# Side-chain chemistry at an antibody interface with acylphosphatase

This site on bacterial acylphosphatase mixes charged and nonpolar side chains across exposed strands, a helix and neighboring loops. A binder has to cover the nonpolar surface without stripping water from charges it cannot pair.

Target sequence: MKAFFARVEGRVQGVGFRYSCLQKARALGLVGWVRNTPDGAVEVYAEGPEAALEELARWLHKGPLYAQVLNVEIRPMQPTATHHEFRIAY

Starting antibody Fv: VH: QVQLVQSGAEVKKPGASVKVSCKASGYTNDLLATHWVRQAPGQGLEWMGRIVFYTGNTKYAPRLQDRVTMTRDTSTSTVYMELSSLRSEDTAVYYCARTFSIDKYYWGQGTTVTVSS VL: DVVMTQSPLSLPVTLGQPASISCKSSQSLTNPHGLIFLNWFQQRPGQSPRRLIYEGSNRSSGVPDRFSGSGSGTDFTLKISRVEAEDVGVYYCMQDFQYPYTFGQGTRLEIK

The predicted pose of the binder on its target:
Amino acid sequence: MKAFFARVEGRVQGVGFRYSCLQKARALGLVGWVRNTPDGAVEVYAEGPEAALEELARWLHKGPLYAQVLNVEIRPMQPTATHHEFRIAY
Amino acid sequence: QVQLVQSGAEVKKPGASVKVSCKASGYTNDLLATHWVRQAPGQGLEWMGRIVFYTGNTKYAPRLQDRVTMTRDTSTSTVYMELSSLRSEDTAVYYCARTFSIDKYYWGQGTTVTVSS
Amino acid sequence: DVVMTQSPLSLPVTLGQPASISCKSSQSLTNPHGLIFLNWFQQRPGQSPRRLIYEGSNRSSGVPDRFSGSGSGTDFTLKISRVEAEDVGVYYCMQDFQYPYTFGQGTRLEIK
């Protein structure tokens, strides 16, 4: 069990990013959350197997078709083990 | 098992540039950032910036933004930090650092850069 | 920039006694979901820094359990329950909440 926190910058809000991230993370069996930030970024917290986390992280560099991802910063985290699903957070 | 090995010490004159390398040996996650931190003699630590190996994307400390450039070479697992228009106050030990896993954080051995006329 | 203020800056301690180092940030380092972006580093004389604590309270691999981190928001503490000779060095807090990342001034721990 591993975890990361990611910050995604670019044209990433209002383009279906959170919904696409939700679908990708659930397909990978990951738990955690994705949210928009007030300053226009998207933040992701994910827990799960390292291989699934790496696949999500690589996807974050691309995003959905309508996104324009300019930067992704990923920080490994200690899993909290308090999440049981992947959800959109506010 | 991961090691960060930096290039050797440099002596430079004011106005010159220096380019310090940091090579990872062993497996590393290319999605994670390499940070550069410097330490002037007898002083604390100053974050200079970071580069994400996978994309080459950078963020720099605003105080250094006009003079610092970070690059990477994917074929050699090496990152570089170049500081231009050197001043005497740039005399410092320059460190690269990166996380490999949540519980492991690695620092290079440091590269001493001396700027003197 | 987030200003990180450490106290004390010099900390002489008797072997076997506890030590405590404070770090205060100019803004909260805890995000709305409870994640803490505060790290502690140790730099022994003549060596590169090494990370002791991440996320405010988690020990890095190989760090003895006599080191503990606590705090949230703007106030953080590193404690050493019983100081040993190898603990001599300078201790730094660092925030990775927002760019630019910033360090405290350092606390020099010495055996008296």

All structures and outcomes here are computed, not measured. Numbering is sequential along each chain. Binder residues carry a VH or VL prefix, and all others belong to the target. Each variant is built on the running best, initially the starting Fv, and compared with it.

## CDR-L1, CDR-H1 and CDR-L3 along the strands and helix

VL Phe37Arg replaces a CDR-L1 ring that rests against target Phe5, Arg75 and Met77. The prediction is that it may render the binder less potent than the running best. No reliable bound arrangement emerges, but a positive charge plausibly suits neither the nonpolar patch nor nearby Arg75.

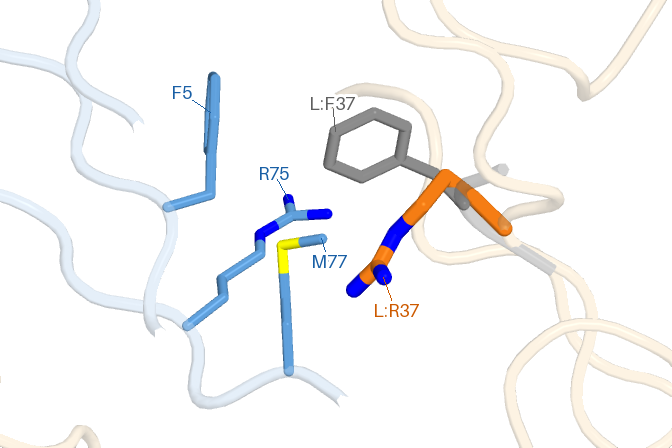
VL Phe37Arg, with the old side chain in gray, the new one in orange, and target Phe5, Arg75 and Met77 in blue. Only one of the repeated predictions is pictured each time, with dashes for its possible hydrogen bonds; the text goes by what most predictions agree on, which may be fewer bonds.

VH Leu31Glu puts an acid in CDR-H1 where leucine lies against target Arg58. With this mutation, the complex is expected to be less stable. Its geometry is uncertain, though any attraction to Arg58 apparently fails to repay the loss of nonpolar contact.

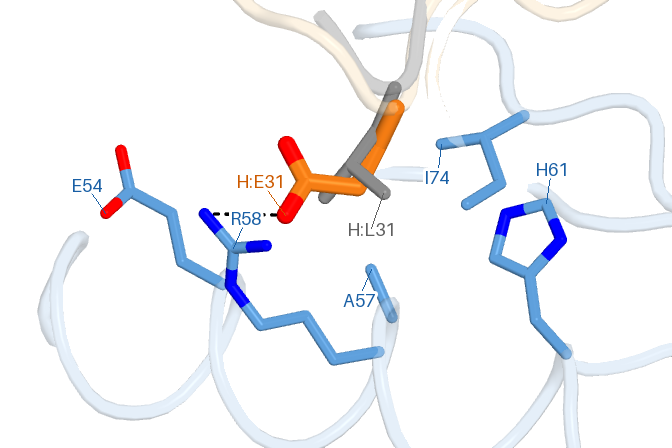
VH Leu31Glu beside target Glu54, Ala57, Arg58, His61 and Ile74.

VL Asn31Phe enlarges a CDR-L1 residue that only grazes target Phe5. Following this mutation, the Fv is predicted to bind less tightly. The binder cannot be placed with confidence, so crowding by the ring is only a guess.

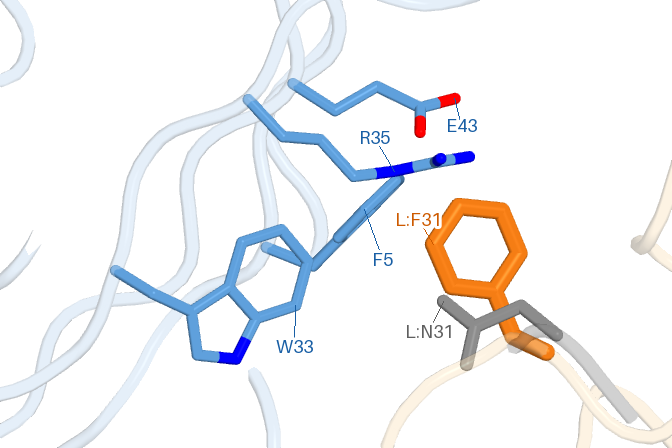
VL Asn31Phe near target Phe5, Trp33, Arg35 and Glu43.

VL Asp96Phe changes a CDR-L3 residue whose backbone hydrogen-bonds to target Arg75. It would seem to leave computed affinity lower. The new contacts are unresolved, but exchanging an acid for a bulky ring near arginine may remove a useful attraction.

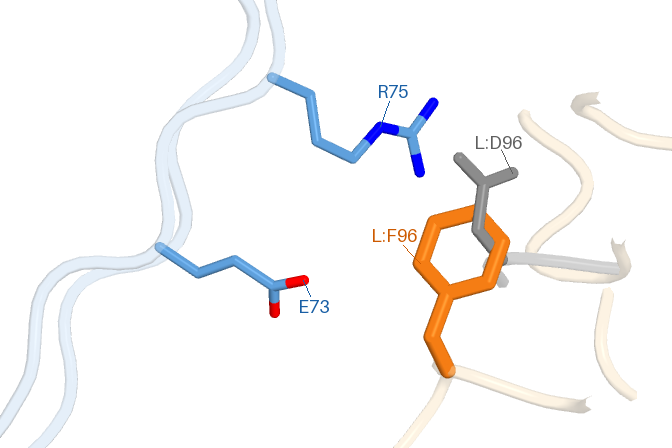
VL Asp96Phe with target Glu73 and Arg75.

VH Tyr27His alters a CDR-H1 ring that brushes target Glu54. In this variant, predicted recognition of the target is intact. Histidine makes no lasting contact, suggesting that the position contributes little. The starting Fv remains the running best.

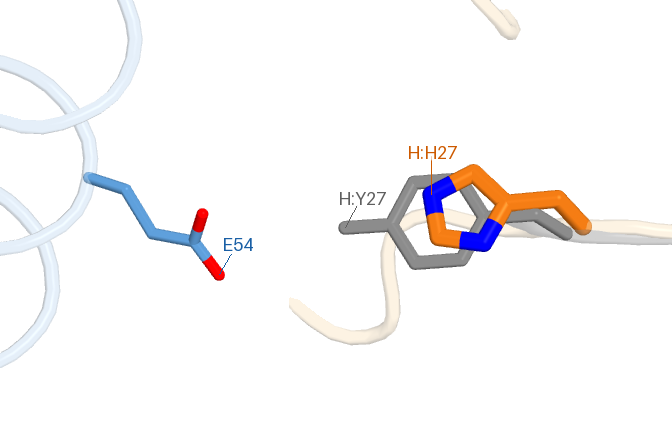
VH Tyr27His near target Glu54.

## CDR-H2 and CDR-H3

VH Lys59Glu reverses a CDR-H2 charge that forms a salt bridge with target Glu9. The variant probably binds worse, according to the prediction. No dependable structure results, although repulsion between the acids is a reasonable explanation. Lysine stays.

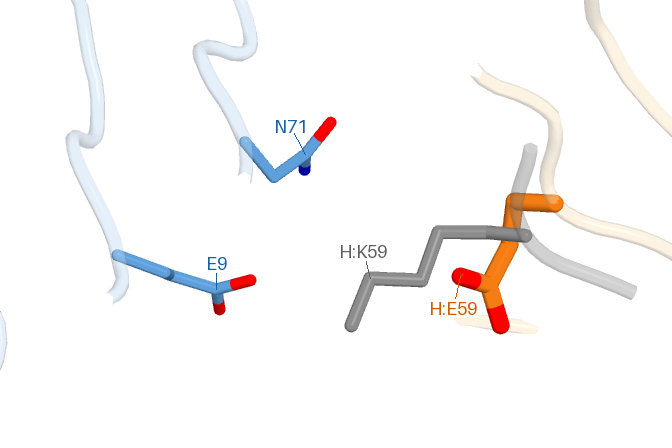
VH Lys59Glu with target Glu9 and Asn71.

VH Ile102Val trims one carbon from a CDR-H3 side chain that sits against target Pro76 and Met77. As modelled, it may render the binder far more potent, and the variant becomes the running best. Valine touches the same residues, so the contacts do not explain the large gain. Perhaps the smaller group fits with less strain.

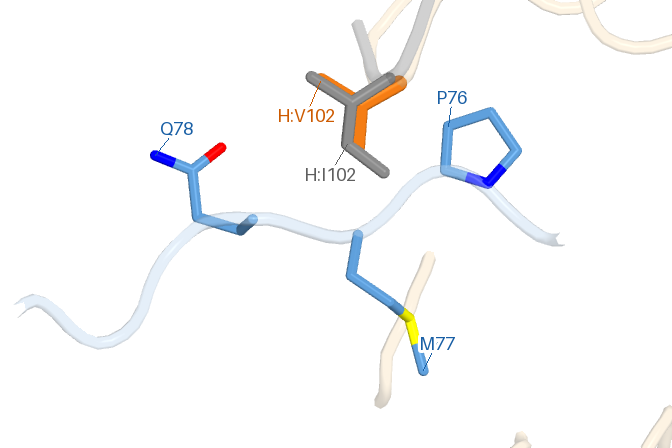
VH Ile102Val beside target Pro76, Met77 and Gln78.

VH Tyr54Asn removes a CDR-H2 ring that leans on target His61. Assuming this mutation, the complex is expected to be about as stable as before, and it is not kept. Asparagine hydrogen-bonds to His61. Elsewhere, VH Thr55 replaces VH Arg50 in bonding to target Asn71, some new packing appears, and the VH Lys59 salt bridge is lost. These changes may roughly cancel.

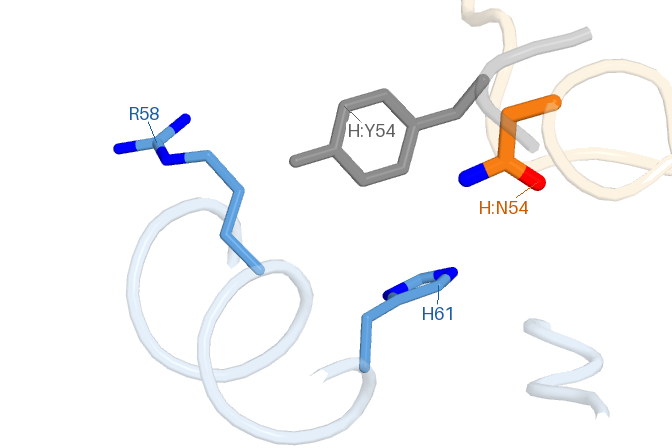
VH Tyr54Asn with target Arg58 and His61.

## The VL loops and CDR-H2

VL Asn58Tyr places a ring in CDR-L2 where asparagine just reaches target Gln78. Following this mutation, the Fv is predicted to bind more tightly, making it the running best. Tyrosine lies against Gln78, probably covering surface that the shorter amide leaves exposed.

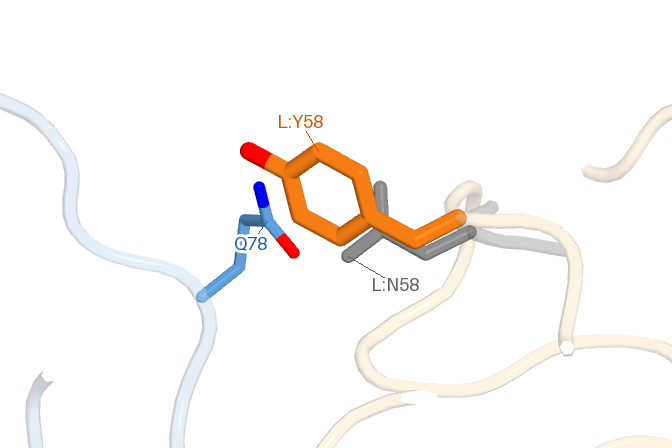
VL Asn58Tyr beside target Gln78.

VH Val52Ile and VL His33Met come together. The CDR-H2 valine skims target Val72, while the CDR-L1 histidine contacts target Trp33. The pair would seem to leave computed affinity higher, and both are carried forward. Isoleucine rests on Glu73, and methionine spans Trp33, Arg35 and Ala89. Fuller packing is the likely reason, though neither mutation can be credited alone.

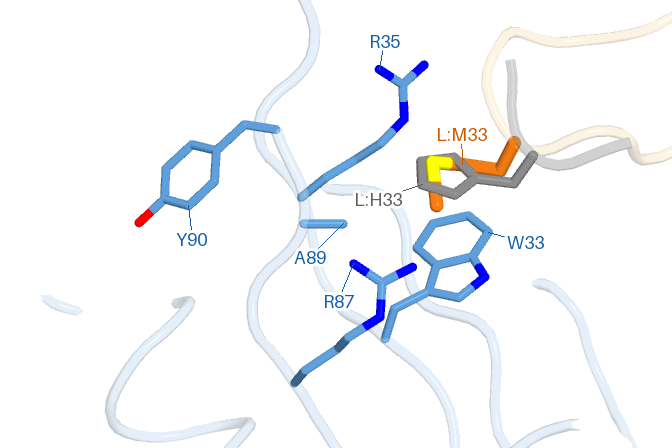
VL His33Met among target Trp33, Arg35, Arg87, Ala89 and Tyr90.

VL Ser60Gly changes a CDR-L2 residue with no persistent target contact, and VL Phe97Leu shrinks a CDR-L3 residue at the fringe of target Arg75. Predicted recognition in this variant is essentially unchanged, and neither mutation is kept. Glycine stays out of contact and leucine only brushes Arg75, consistent with both positions being peripheral.

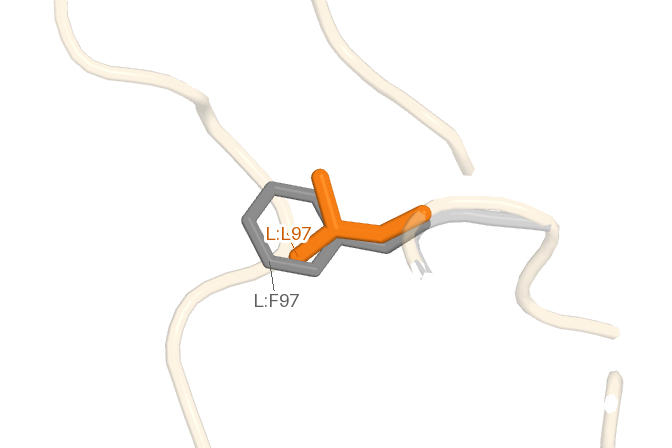
VL Phe97Leu, with no target residue close enough to be drawn.

VH Ile52Trp enlarges the side chain on target Glu73, while VL Tyr58Thr shortens the one on target Gln78. By prediction, this variant probably binds far worse, and it is set aside. Tryptophan contacts Val72, Glu73 and Ile74 and hydrogen-bonds to the Val72 backbone, but threonine loses hold of Gln78, and contacts shift elsewhere. The cost could come from accommodating tryptophan, losing tyrosine, or both.

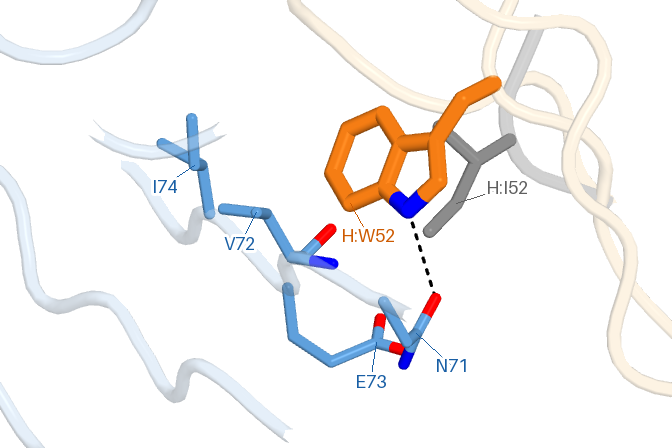
VH Ile52Trp beside target Asn71, Val72, Glu73 and Ile74.

## CDR-H1, CDR-H2 and the VL side of the site

VH Asp30Ser removes the CDR-H1 acid that pairs with target Arg58. In the model, it may leave the binder about as potent as the running best, and it is not adopted. Serine has no stable target contact. The salt bridge may be worth little because water competes for both charges.

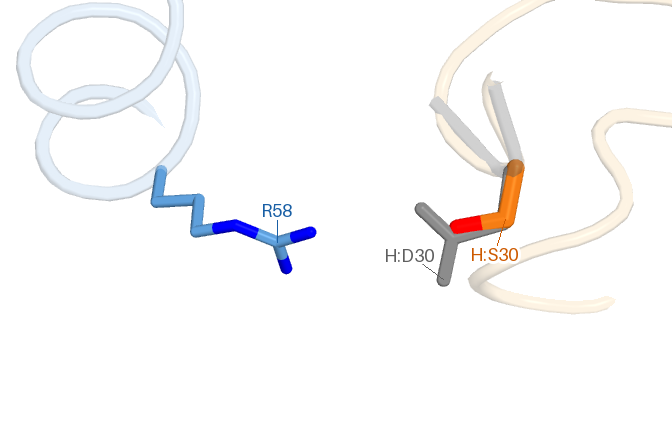
VH Asp30Ser near target Arg58.

VH Asn57Leu replaces a CDR-H2 amide lying against target Asn71, and VL Tyr58Thr again replaces the ring on target Gln78. With both, the complex is expected to be far less stable, so neither is kept. Each new residue still touches the same partner, leaving the drop unexplained by contacts. Both variants containing VL Thr58 fare much worse, which casts suspicion on it without isolating it.

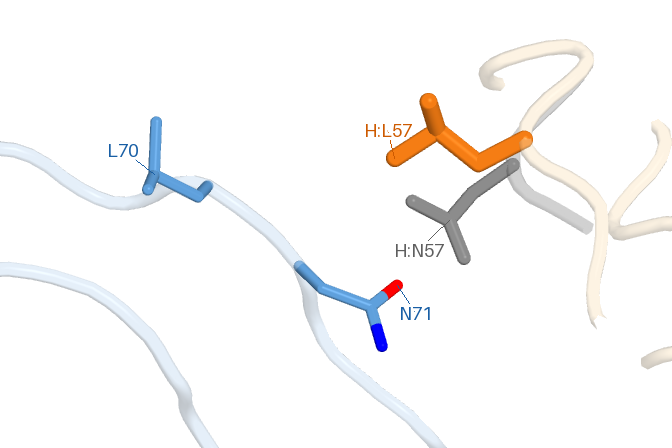
VH Asn57Leu with target Leu70 and Asn71.

VH Asn57Tyr puts a ring at that same contact with target Asn71, and VL Leu35Phe adds another where CDR-L1 meets target Phe5, Tyr45 and Met77. Following these mutations, the Fv is predicted to bind less tightly, and both are dropped. Tyrosine contacts Leu70 instead, while phenylalanine keeps leucine's partners. VL Pro32 loses target Arg35 and VL Met33 loses target Ala89, so added bulk may displace CDR-L1, though either mutation could be responsible.

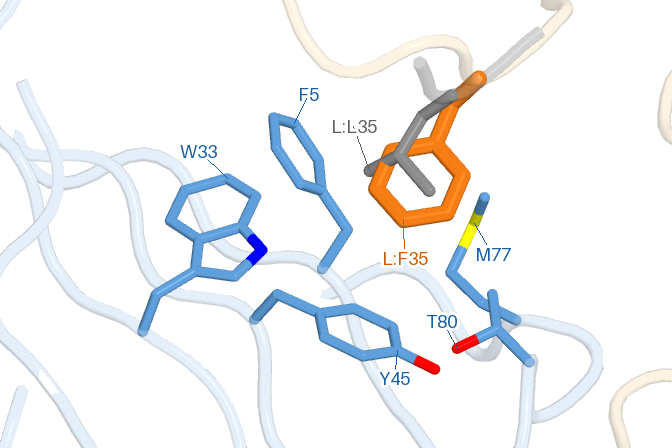
VL Leu35Phe among target Phe5, Trp33, Tyr45 and Met77.

VL Tyr54Leu replaces a framework residue that hydrogen-bonds to target Gln78. It would seem to leave modelled affinity lower, so tyrosine stays. Leucine has no hydroxyl and makes no steady target contact. A new contact between VH Val102 and Gln78 apparently does not make up for the missing bond.

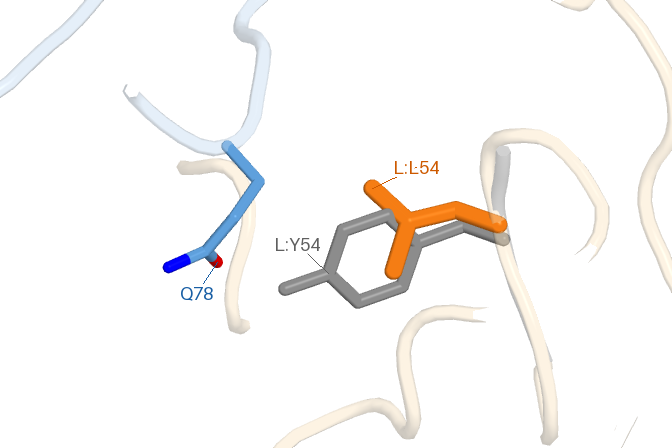
VL Tyr54Leu near target Gln78.

VH Leu32Tyr enlarges a CDR-H1 residue resting on target Ile74 and Pro76. In this variant, predicted recognition is about the same, and the running best stands. Tyrosine covers the same residues, suggesting room for a ring but little benefit from one.

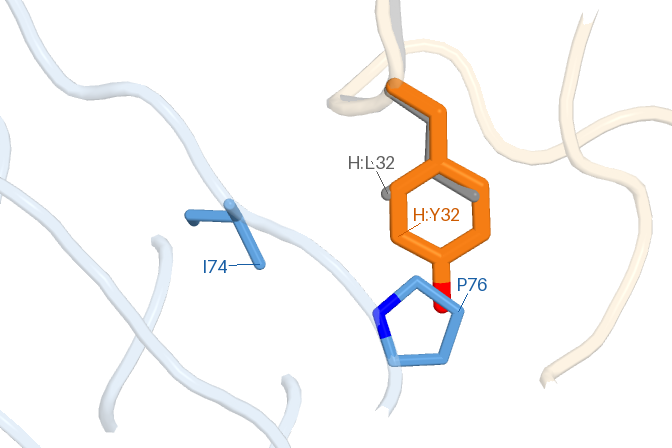
VH Leu32Tyr beside target Ile74 and Pro76.

## The whole interface

The overall best design carries VH Val52Ile, VH Ile102Val, VL His33Met and VL Asn58Tyr. It is predicted to bind far better than the start, and its interface is modelled with confidence.

Final sequence: VH: QVQLVQSGAEVKKPGASVKVSCKASGYTNDLLATHWVRQAPGQGLEWMGRIIFYTGNTKYAPRLQDRVTMTRDTSTSTVYMELSSLRSEDTAVYYCARTFSVDKYYWGQGTTVTVSS VL: DVVMTQSPLSLPVTLGQPASISCKSSQSLTNPMGLIFLNWFQQRPGQSPRRLIYEGSYRSSGVPDRFSGSGSGTDFTLKISRVEAEDVGVYYCMQDFQYPYTFGQGTRLEIK

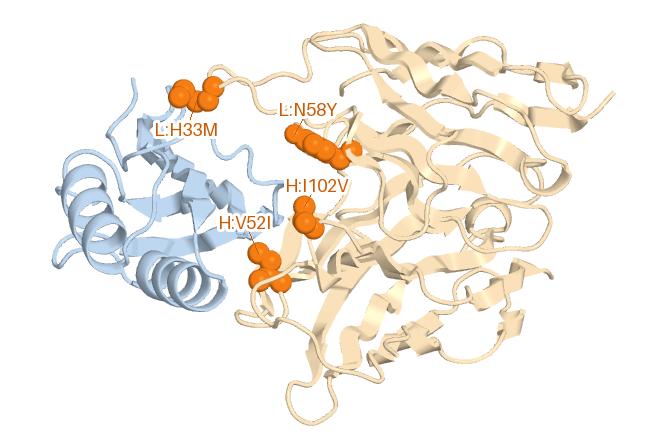
The final complex, with the target in pale blue, the binder in pale orange, and side chains that differ from the start as orange spheres.

The predictions favor nonpolar side chains of well-matched size. At VH position 102, valine suits target Pro76 and Met77 much better than isoleucine does. VH Ile52 on Glu73 and flexible VL Met33 across Trp33, Arg35 and Ala89 are favored as a pair. VL Phe37 beside Phe5 and VH Leu31 against Arg58 are preferred to the charged replacements tried.

Around target Gln78, they favor a hydrogen bond from VL Tyr54 and ring packing from VL Tyr58. They also favor complementary charges, with VL Asp96 near Arg75 and VH Lys59 near Glu9, although the latter bridge is absent from the final model. VH positions 27, 30, 32 and 54 and VL positions 60 and 97 tolerate the substitutions tried.

The predictions argue against phenylalanine at VL positions 31 and 96. They also suggest caution, on the evidence of paired mutations only, about shrinking VL Tyr58 or adding bulk at VH Ile52, VH Asn57 and VL Leu35. On this surface, extra contacts alone do not ensure tighter predicted binding.